# A helical minibinder on the Link domain of mouse neurocan

The surface covered on the Link domain of mouse neurocan core protein, an extracellular matrix proteoglycan, comprised a short helix and the strands and loops beside it. It presented a mixture of aromatic, aliphatic and polar side chains to the second and fourth helices of a 94-residue minibinder.

Target sequence: GGEVFYVGPARRLTLAGARAQCQRQGAALASVGQLHLAWHEGLDQCDPGWLADGSVRYPIQTPRRRCGGPAPGVRTVYRFANRTGFPAPGARFDAYCFR

Starting binder sequence: RSERARRRAAARADEVLALLDKEFPSSPSPEERARRRETLADFFYYIGLLTEESRRLARRLMRRIAREAPGLTAVEALIRFMNEYAEIIKRRRQ

Structure prediction before any mutation:
């Protein structure tokens, strides 16, 4: 097995930067399925981060003000990329890595 | 060991992708369609629980999303499906 972990550096990352950051830590960007499994196991992190497929998501167990909206789940940032959850690769976010 | 699980997940992904195509018609490139399939297969591989009951759940959930949010794009519907499906599966395992 492996684990999904959050990487939130002081300077946010482009998609390419997030991929490189995970690699520096002996990991890869997490896949959507890996993040969902981590969420299923309890992961709760309010910050959007890049995934391997180029989407930006964050895992919420307990919805709260300014985090997650009305429901728990692996949430998506809709305001970019024409409401698709796939921002331009040059946009800056945190990252979710898997090792 | 995980090869059988990967094949079962891929088969379920094909079924759900067909439901997505029916309820949220689009004209994806072959590359985009392959990406959607890979995402779903990866999702089902990690989330598990590939039973007849969960197959019926997937069908009902996709139809419900189409009824309640017909204005979603196919990608938006896929993301919503995965989130809601994962939540339902989690609750059933508690």
């Amino acid at each position: 097995g492996g684990e999904v972990f959050y990487v939130g550096p002081a300077r946010r990352l482009t998609l390419a930067g997030a991929r490189a950051q995970c690699q520096r830590q002996g990991a890869a960007l997490a896949s959507v399925g890996q993040l969902h499994l981590a969420w299923h196991e309890g992961l709760d992190q309010c910050d959007p981060g890049w995934l391997a497929d180029g989407s930006v998501r964050y895992p919420i167990q307990t919805p709260r003000r300014r985090c997650g909206g009305p429901a728990p789940g692996v949430r998506t940032v809709y305001r970019f990329a024409n409401r698709t959850g796939f921002p331009a690769p040059g946009a800056r976010f945190d990252a979710y890595c898997f090792r | 060991r995980s090869e059988r699980a990967r094949r079962r997940a891929a088969a379920r992904a094909d079924e759900v992708l067909a439901l997505l195509d029916k309820e949220f018609p689009s004209s994806p490139s072959p590359e985009e369609r392959a990406r959607r399939r890979e995402t779903l297969a990866d999702f089902f591989y990690y989330i598990g629980l590939l039973t007849e009951e969960s197959r019926r759940l997937a069908r009902r959930l996709m139809r419900r999303i189409a009824r309640e949010a017909p204005g979603l794009t196919a990608v938006e519907a896929l993301i919503r499906f995965m989130n809601e499906y994962a939540e339902i599966i989690k609750r059933r395992r508690q």

All structures and effects on binding described here were computed by a structure prediction model, and are best read as plausible estimates rather than measurements.

On binder helix 2, Thr39 rested against target Val32, Asp42 hydrogen-bonded to target Ser31 and the Gly33 backbone, and Phe43 and Ile47 lay against target His36. Binder helix 4 stretched from Glu76, paired with target Arg83, to Lys90, beside target Trp39 and His40. Each variant was built from and compared with the reference, meaning the best design so far, initially the starting binder.

## The contact faces of helices 2 and 4

Tyr46Ala + Ala86Met + Lys90Asp was far less likely to bind, by the model. Binder Tyr46 had covered target Gly33, Gln34 and Leu37, while Ala86 and Lys90 met target Trp39, and the lysine also hydrogen-bonded to target Gln61. The variant could not be placed reliably, so the effects of ring removal, added bulk and charge reversal remained entangled.

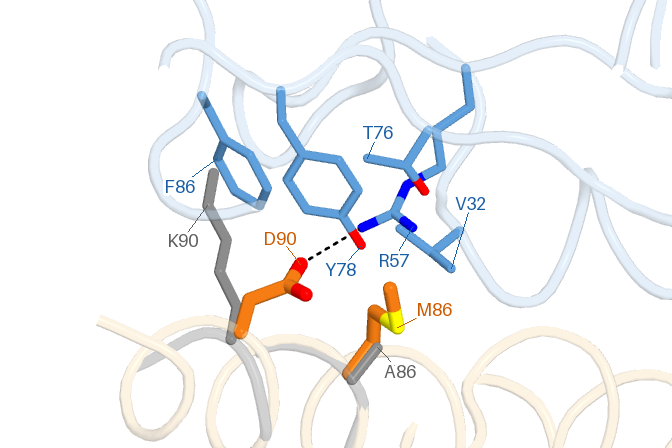
Lys90Asp and Ala86Met, with the old binder overlaid on the new pose, old side chains in gray, new ones in orange, and target Val32, Arg57, Thr76, Tyr78 and Phe86 in blue. Throughout, dashed lines are the polar contacts of just the one model drawn; the text counts only contacts that most of the models share.

With Asp42Ser + Phe43Ser + Ile79Lys, predicted binding became much less likely, and the binder's position was uncertain. The serines shortened the side chains that had met target Ser31, Gly33 and His36, and lysine put a positive charge where isoleucine had touched target Thr76. Any of these could have contributed.

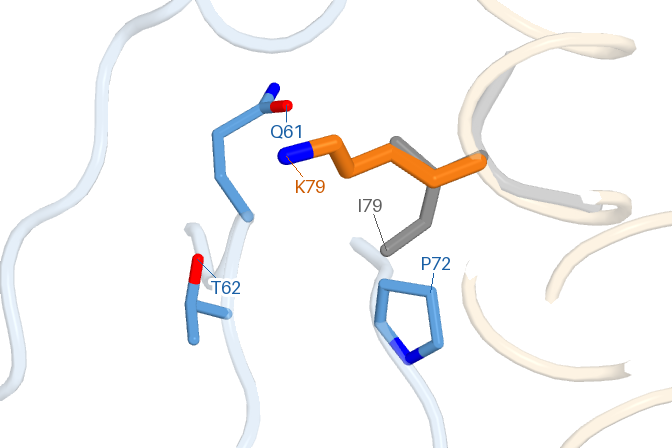
Ile79Lys with target Gln61, Thr62 and Pro72, the old binder superimposed on the new pose.

Glu76Asp + Glu87Asp lowered the modelled likelihood of binding. Binder Glu76 had formed a salt bridge with target Arg83, and Glu87 had lain against target Trp39 and Pro72. Aspartate keeps the charge but is a methylene shorter, so reach may have mattered, although no dependable structure emerged to show it.

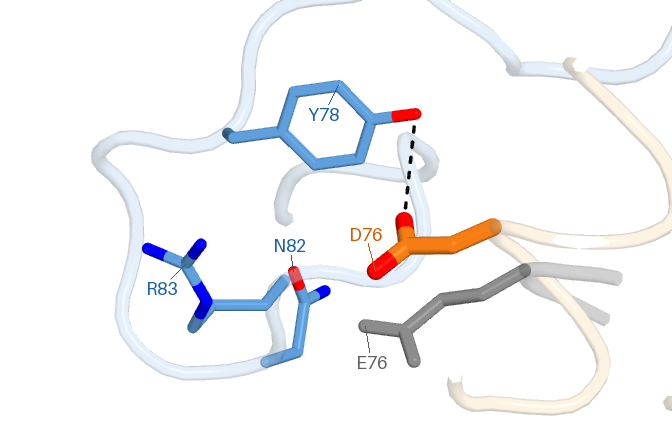
Glu76Asp with target Tyr78, Asn82 and Arg83.

The model judged Asp42Ser + Lys90Ile far less likely to bind and settled on no clear arrangement. The pair removed both the carboxylate that bonded to target Ser31 and Gly33 and the amine that reached target Gln61.

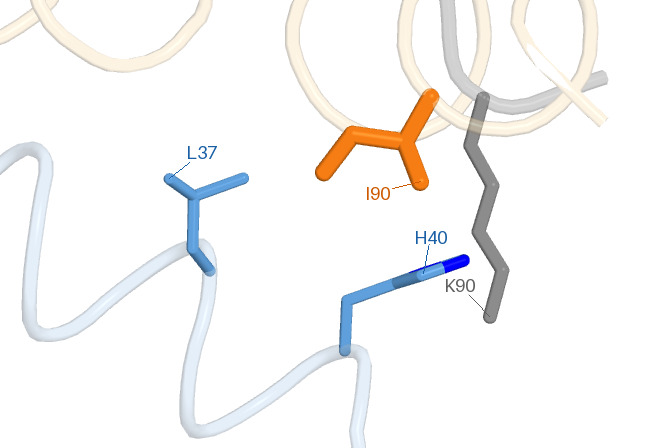
Lys90Ile with target Leu37 and His40, the old binder superimposed on the new pose.

Thr39Ile alone made binding far less likely in the model. The threonine had sat against target Val32, and the isoleucine's contacts could not be trusted. Although an aliphatic group might seem suited to a valine neighbour, the site perhaps lacked room for it or favored the hydroxyl.

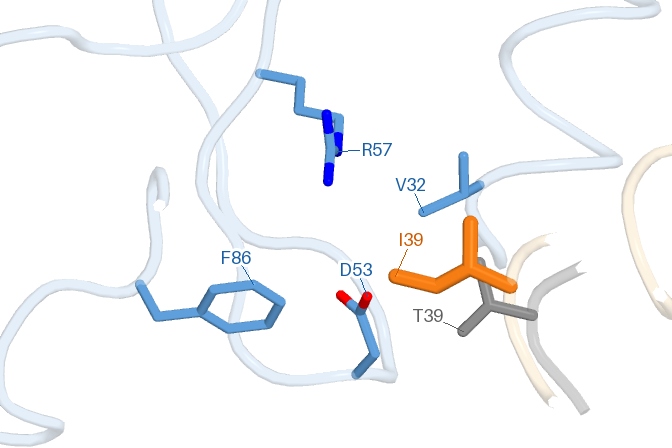
Thr39Ile with target Val32, Asp53, Arg57 and Phe86.

## Helix 4 along the target's strands and loops

Ile79Asp was far more likely to bind, by the model, and became the reference. Isoleucine had simply leaned on target Thr76. Aspartate kept that contact, hydrogen-bonded to Thr76 and Tyr78, and formed a salt bridge with target Arg57. A carboxylate apparently suited this cluster of hydroxyls and positive charge, to which a hydrocarbon had offered no polar partner.

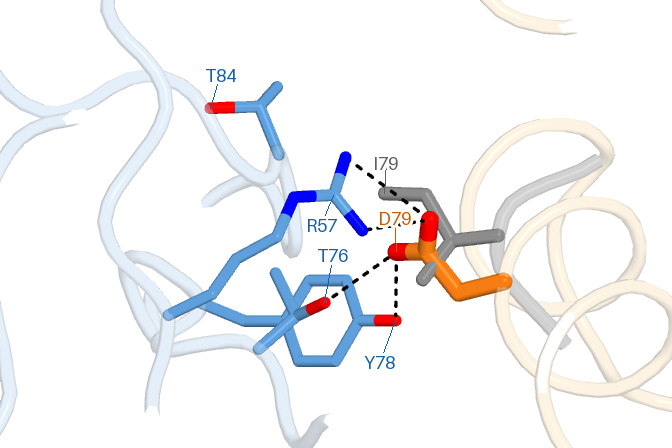
Ile79Asp with target Arg57, Thr76, Tyr78 and Thr84.

Thr39Phe + Asp79Tyr + Arg93Leu sharply reduced the predicted chance of binding and left the pose unresolved. It removed the charge paired with target Arg57 and put a ring at the position facing target Val32, both plausible liabilities. Binder Arg93, in a loop, had only grazed target His40.

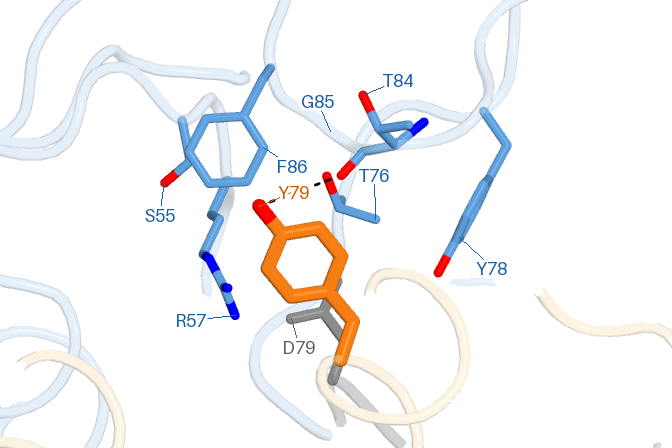
Asp79Tyr with target Arg57, Thr76, Tyr78 and Phe86.

Val75Phe + Ala86Met raised the modelled likelihood of binding, and both substitutions were carried forward. Binder Val75 had scarcely reached target Tyr78, whereas phenylalanine spread over Thr76, Tyr78, Thr84, Gly85 and Phe86. Methionine lay against target His36, Trp39 and His40, which alanine had only brushed. Both seemed to fill loosely covered surface, but this variant could not apportion the gain.

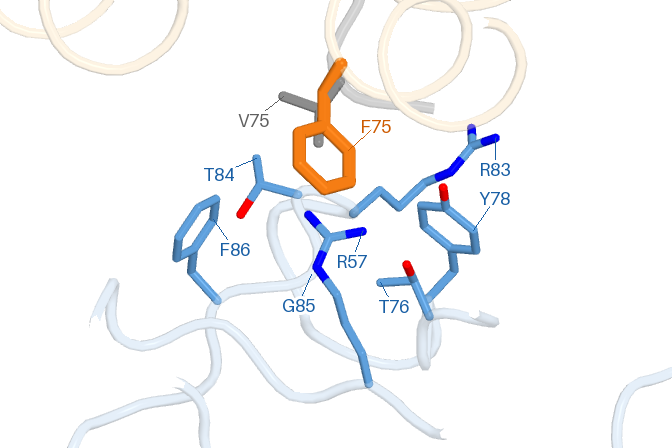
Val75Phe with target Thr76, Tyr78, Thr84, Gly85 and Phe86.

Phe75Asp + Glu87Pro was about as likely to bind as the reference, by the model, and was not retained. Binder Asp75 kept only glancing contact with the ring's former site, and Pro87 lost touch with target Trp39, while binder Met82 gained target His36. The contacts did not explain this tolerance, which was notable given proline's tendency to disturb helices.

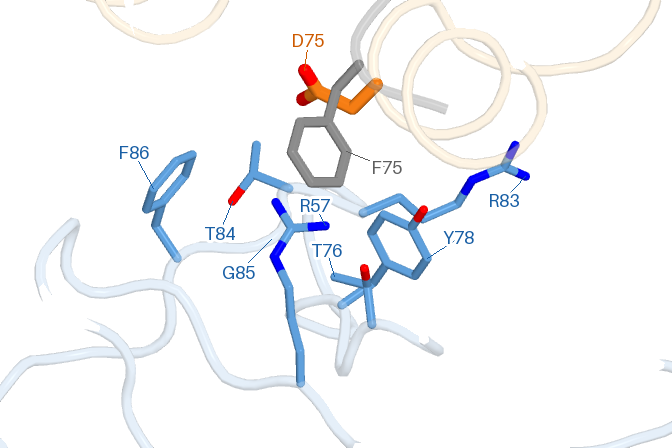
Phe75Asp with target Tyr78, Arg83, Thr84 and Gly85.

For Asp42Leu + Asp79Gln, the computed prospect of binding fell steeply, and no credible complex was obtained. Leucine could not reproduce the hydrogen bonds to target Ser31 and Gly33. Glutamine could still hydrogen-bond in principle, but lacked the charge to pair with target Arg57.

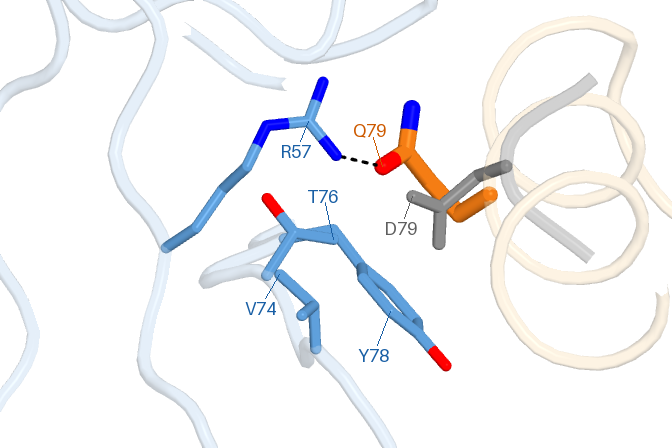
Asp79Gln with target Arg57, Val74, Thr76 and Tyr78.

## Helix 4 beside target Trp39 and His40

Met86Ala left the predicted likelihood of binding essentially unchanged, and the reference kept its methionine. Close contact with target His36, Trp39 and His40 faded, while binder Glu76 and Asp79 found polar contacts with target Arg79. Methionine thus appeared dispensable, at least while binder Phe75 was present.

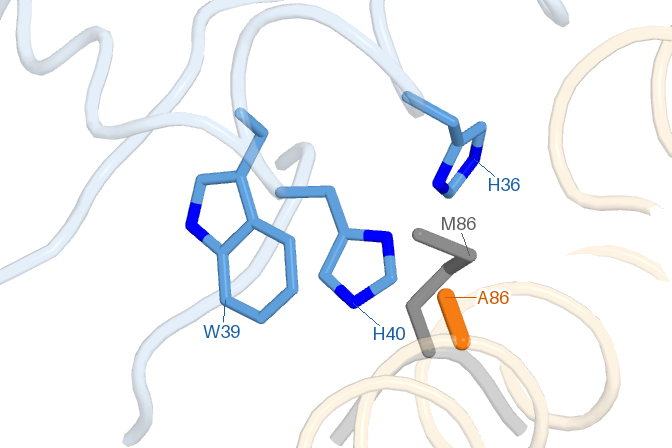
Met86Ala with target His36, Trp39 and His40.

Ile89Val + Lys90Tyr was less likely to bind, according to the model. Valine lost a marginal contact with target His40. Tyrosine touched that histidine but gave up lysine's contacts with target Trp39 and Gln61. Binder Asp42 also lost its hydrogen bonds, suggesting that the disturbance extended to helix 2.

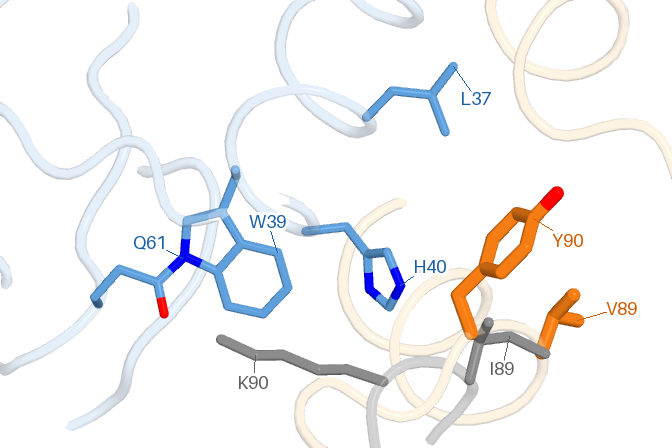
Lys90Tyr and Ile89Val with target Leu37, Trp39, His40 and Gln61.

Phe75Thr + Ile89His + Lys90Val made little difference to the modelled chance of binding and was set aside. Binder Thr75 retained only target Tyr78, Val90 retained only target His40, and His89 had no lasting partner. Binder Glu32 newly met target Thr84. The lysine's hydrogen bond to target Gln61 was evidently not essential in this setting.

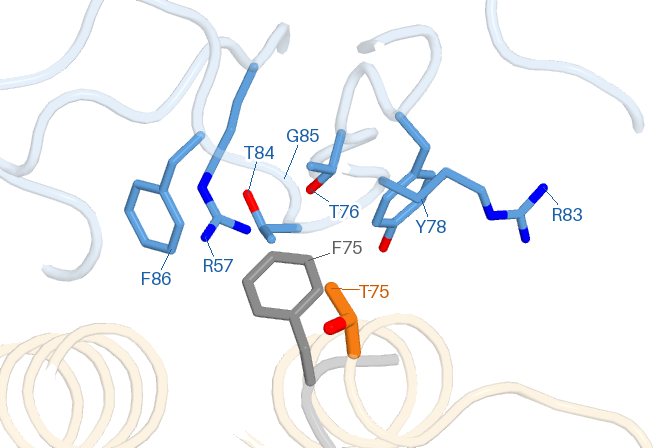
Phe75Thr with target Thr76, Tyr78, Arg83 and Thr84.

Ile89Ser reduced the likelihood of binding in the model. Both side chains merely skimmed target His40, so local contacts offered no explanation. Farther along the helix, binder Phe75 exchanged target Thr76 and Tyr78 for Arg79 and Arg83, possibly reflecting a change in how the helix was seated.

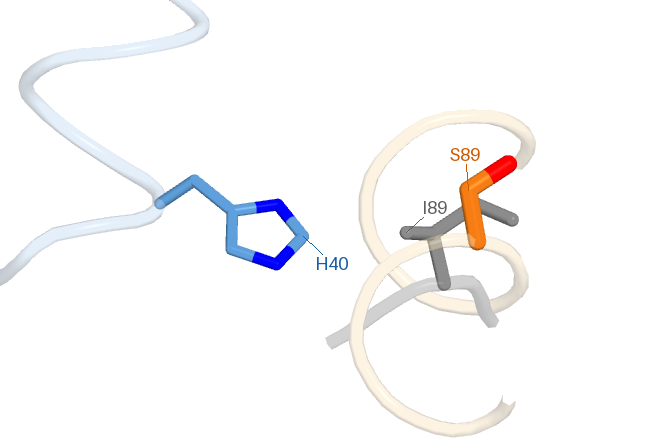
Ile89Ser with target His40.

## The target helix and its flanks

Phe75Val + Met82Phe + Met86Ala was rated far less likely to bind by the model. Binder Val75 touched only target Thr84 and Phe86, Ala86 hardly reached the target helix, and Phe82 added target His36 to its Val32 contact. The two reversions undid an earlier gain, but the loss exceeded that gain, hinting that a rigid ring fitted position 82 less well than flexible methionine.

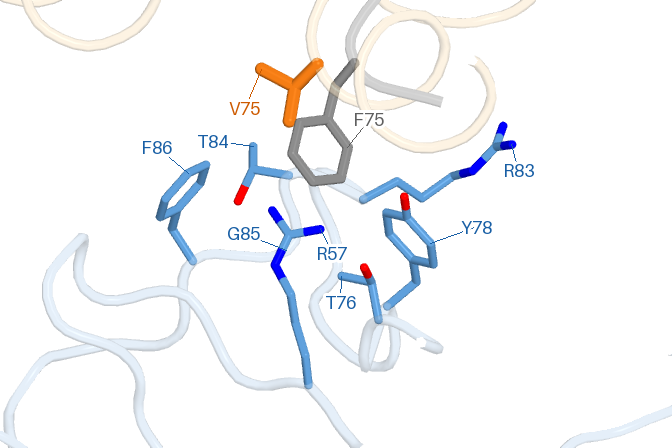
Phe75Val with target Thr76, Tyr78, Thr84 and Phe86.

With Phe43Thr, the predicted chance of binding dropped greatly. Threonine still touched target His36, but a small branched side chain presumably could not replace a broad aromatic face against the imidazole. Binder Phe75 also slipped away from target Thr76, Tyr78 and Gly85.

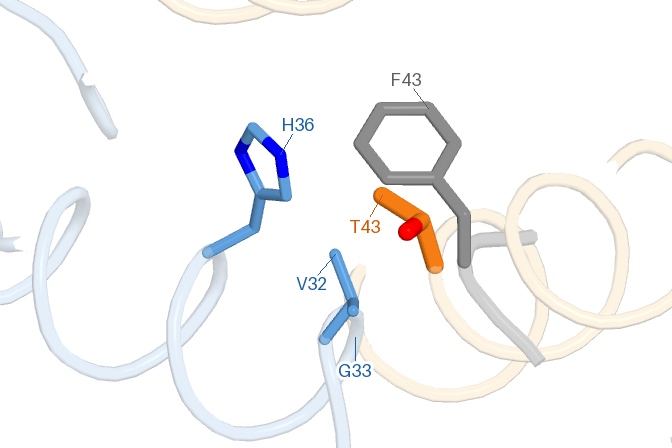
Phe43Thr with target Val32, Gly33 and His36.

The model found Asp79Leu + Asn83His less likely to bind. Leucine lay against target Thr76 and Tyr78 without the hydrogen bonds or the Arg57 salt bridge. Histidine traded asparagine's hydrogen bond to the target Val74 backbone for one to the Pro72 backbone. The result fitted a preference for aspartate at binder position 79, though histidine may have contributed.

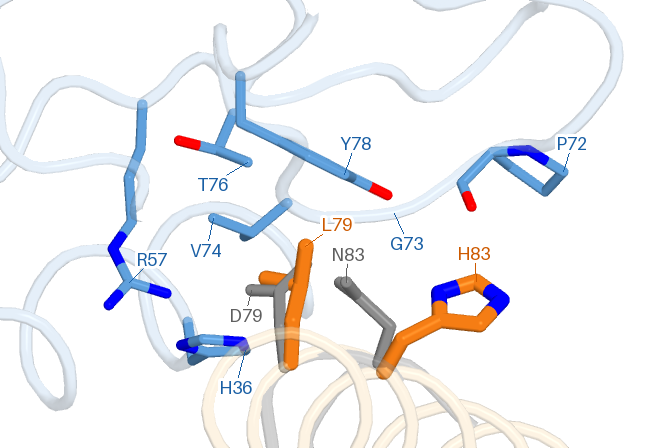
Asp79Leu and Asn83His with target Arg57, Pro72, Val74, Thr76 and Tyr78.

Asp42Glu + Phe75Leu diminished the computed likelihood of binding. Leucine preserved the ring's contacts apart from target Thr76, whereas glutamate lost the hydrogen bonds to target Ser31 and Gly33. The longer side chain probably misplaced its carboxylate at the start of the target helix, although this effect was not isolated.

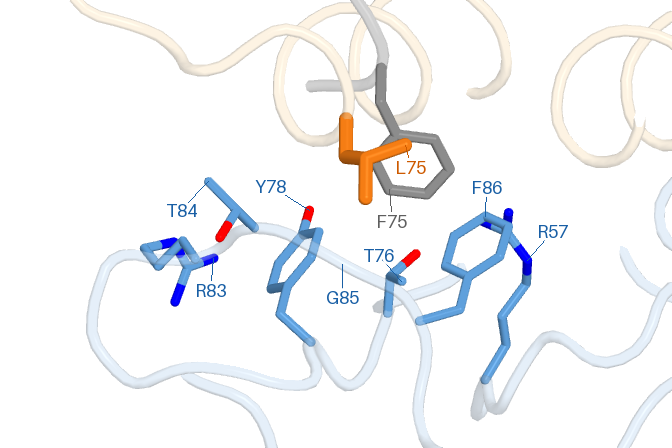
Phe75Leu with target Thr76, Tyr78, Thr84, Gly85 and Phe86.

Tyr46Asn + Phe75Asp + Glu87Leu was more likely to bind, by the model, and became the reference. Binder Asn46 stayed against target Gly33 and Gln34 without tyrosine's hydrogen bond, and Asp75 only brushed target Tyr78. Leu87 contacted target Pro72 as well as Trp39, and binder Met82 gained target His36. A nonpolar side chain against the tryptophan and proline rings was a plausible benefit, but no substitution could be credited separately.

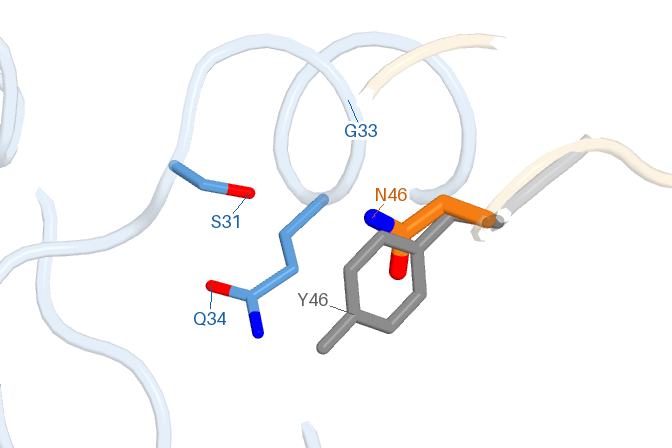
Tyr46Asn with target Ser31, Gly33 and Gln34.

## The interface as a whole

That variant was the best overall. It differed from the starting binder by Tyr46Asn + Val75Asp + Ile79Asp + Ala86Met + Glu87Leu, and the model considered it far more likely to bind, with a confidently predicted interface.

Final binder sequence: RSERARRRAAARADEVLALLDKEFPSSPSPEERARRRETLADFFYNIGLLTEESRRLARRLMRRIAREAPGLTADEALDRFMNEYMLIIKRRRQ

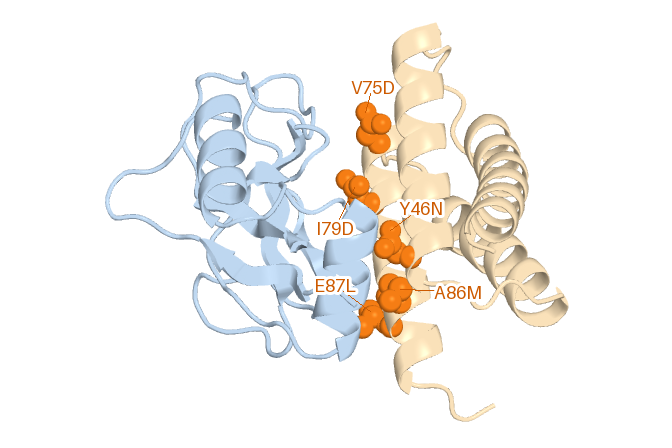
The final complex, with the target in pale blue, the binder in pale orange and side chains that differ from the start as orange spheres.

The predictions favored a binder with aspartates flanking a packed centre. The clearest preference was for binder Asp79, facing target Arg57, Thr76 and Tyr78. Binder Asp42 engaged target Ser31 and the Gly33 backbone, and every variant replacing it fared worse, though always alongside other substitutions. Between them, the model favored small Thr39 against target Val32, aromatic Phe43 against target His36 and, less certainly, flexible Met82 touching both.

Around this centre, the best design used Asn83 to bond to the target Val74 backbone, and Met86, Leu87 and Lys90 to cover target Trp39 and its neighbours, although none was shown to be individually required. Binder position 75 accepted aromatic, polar or acidic side chains in suitable combinations, and position 46 did not need a ring. The predictions argued against extra bulk at binder position 39, loss of the ring at 43, serine at 89, and replacement of the aspartates at 42 and 79.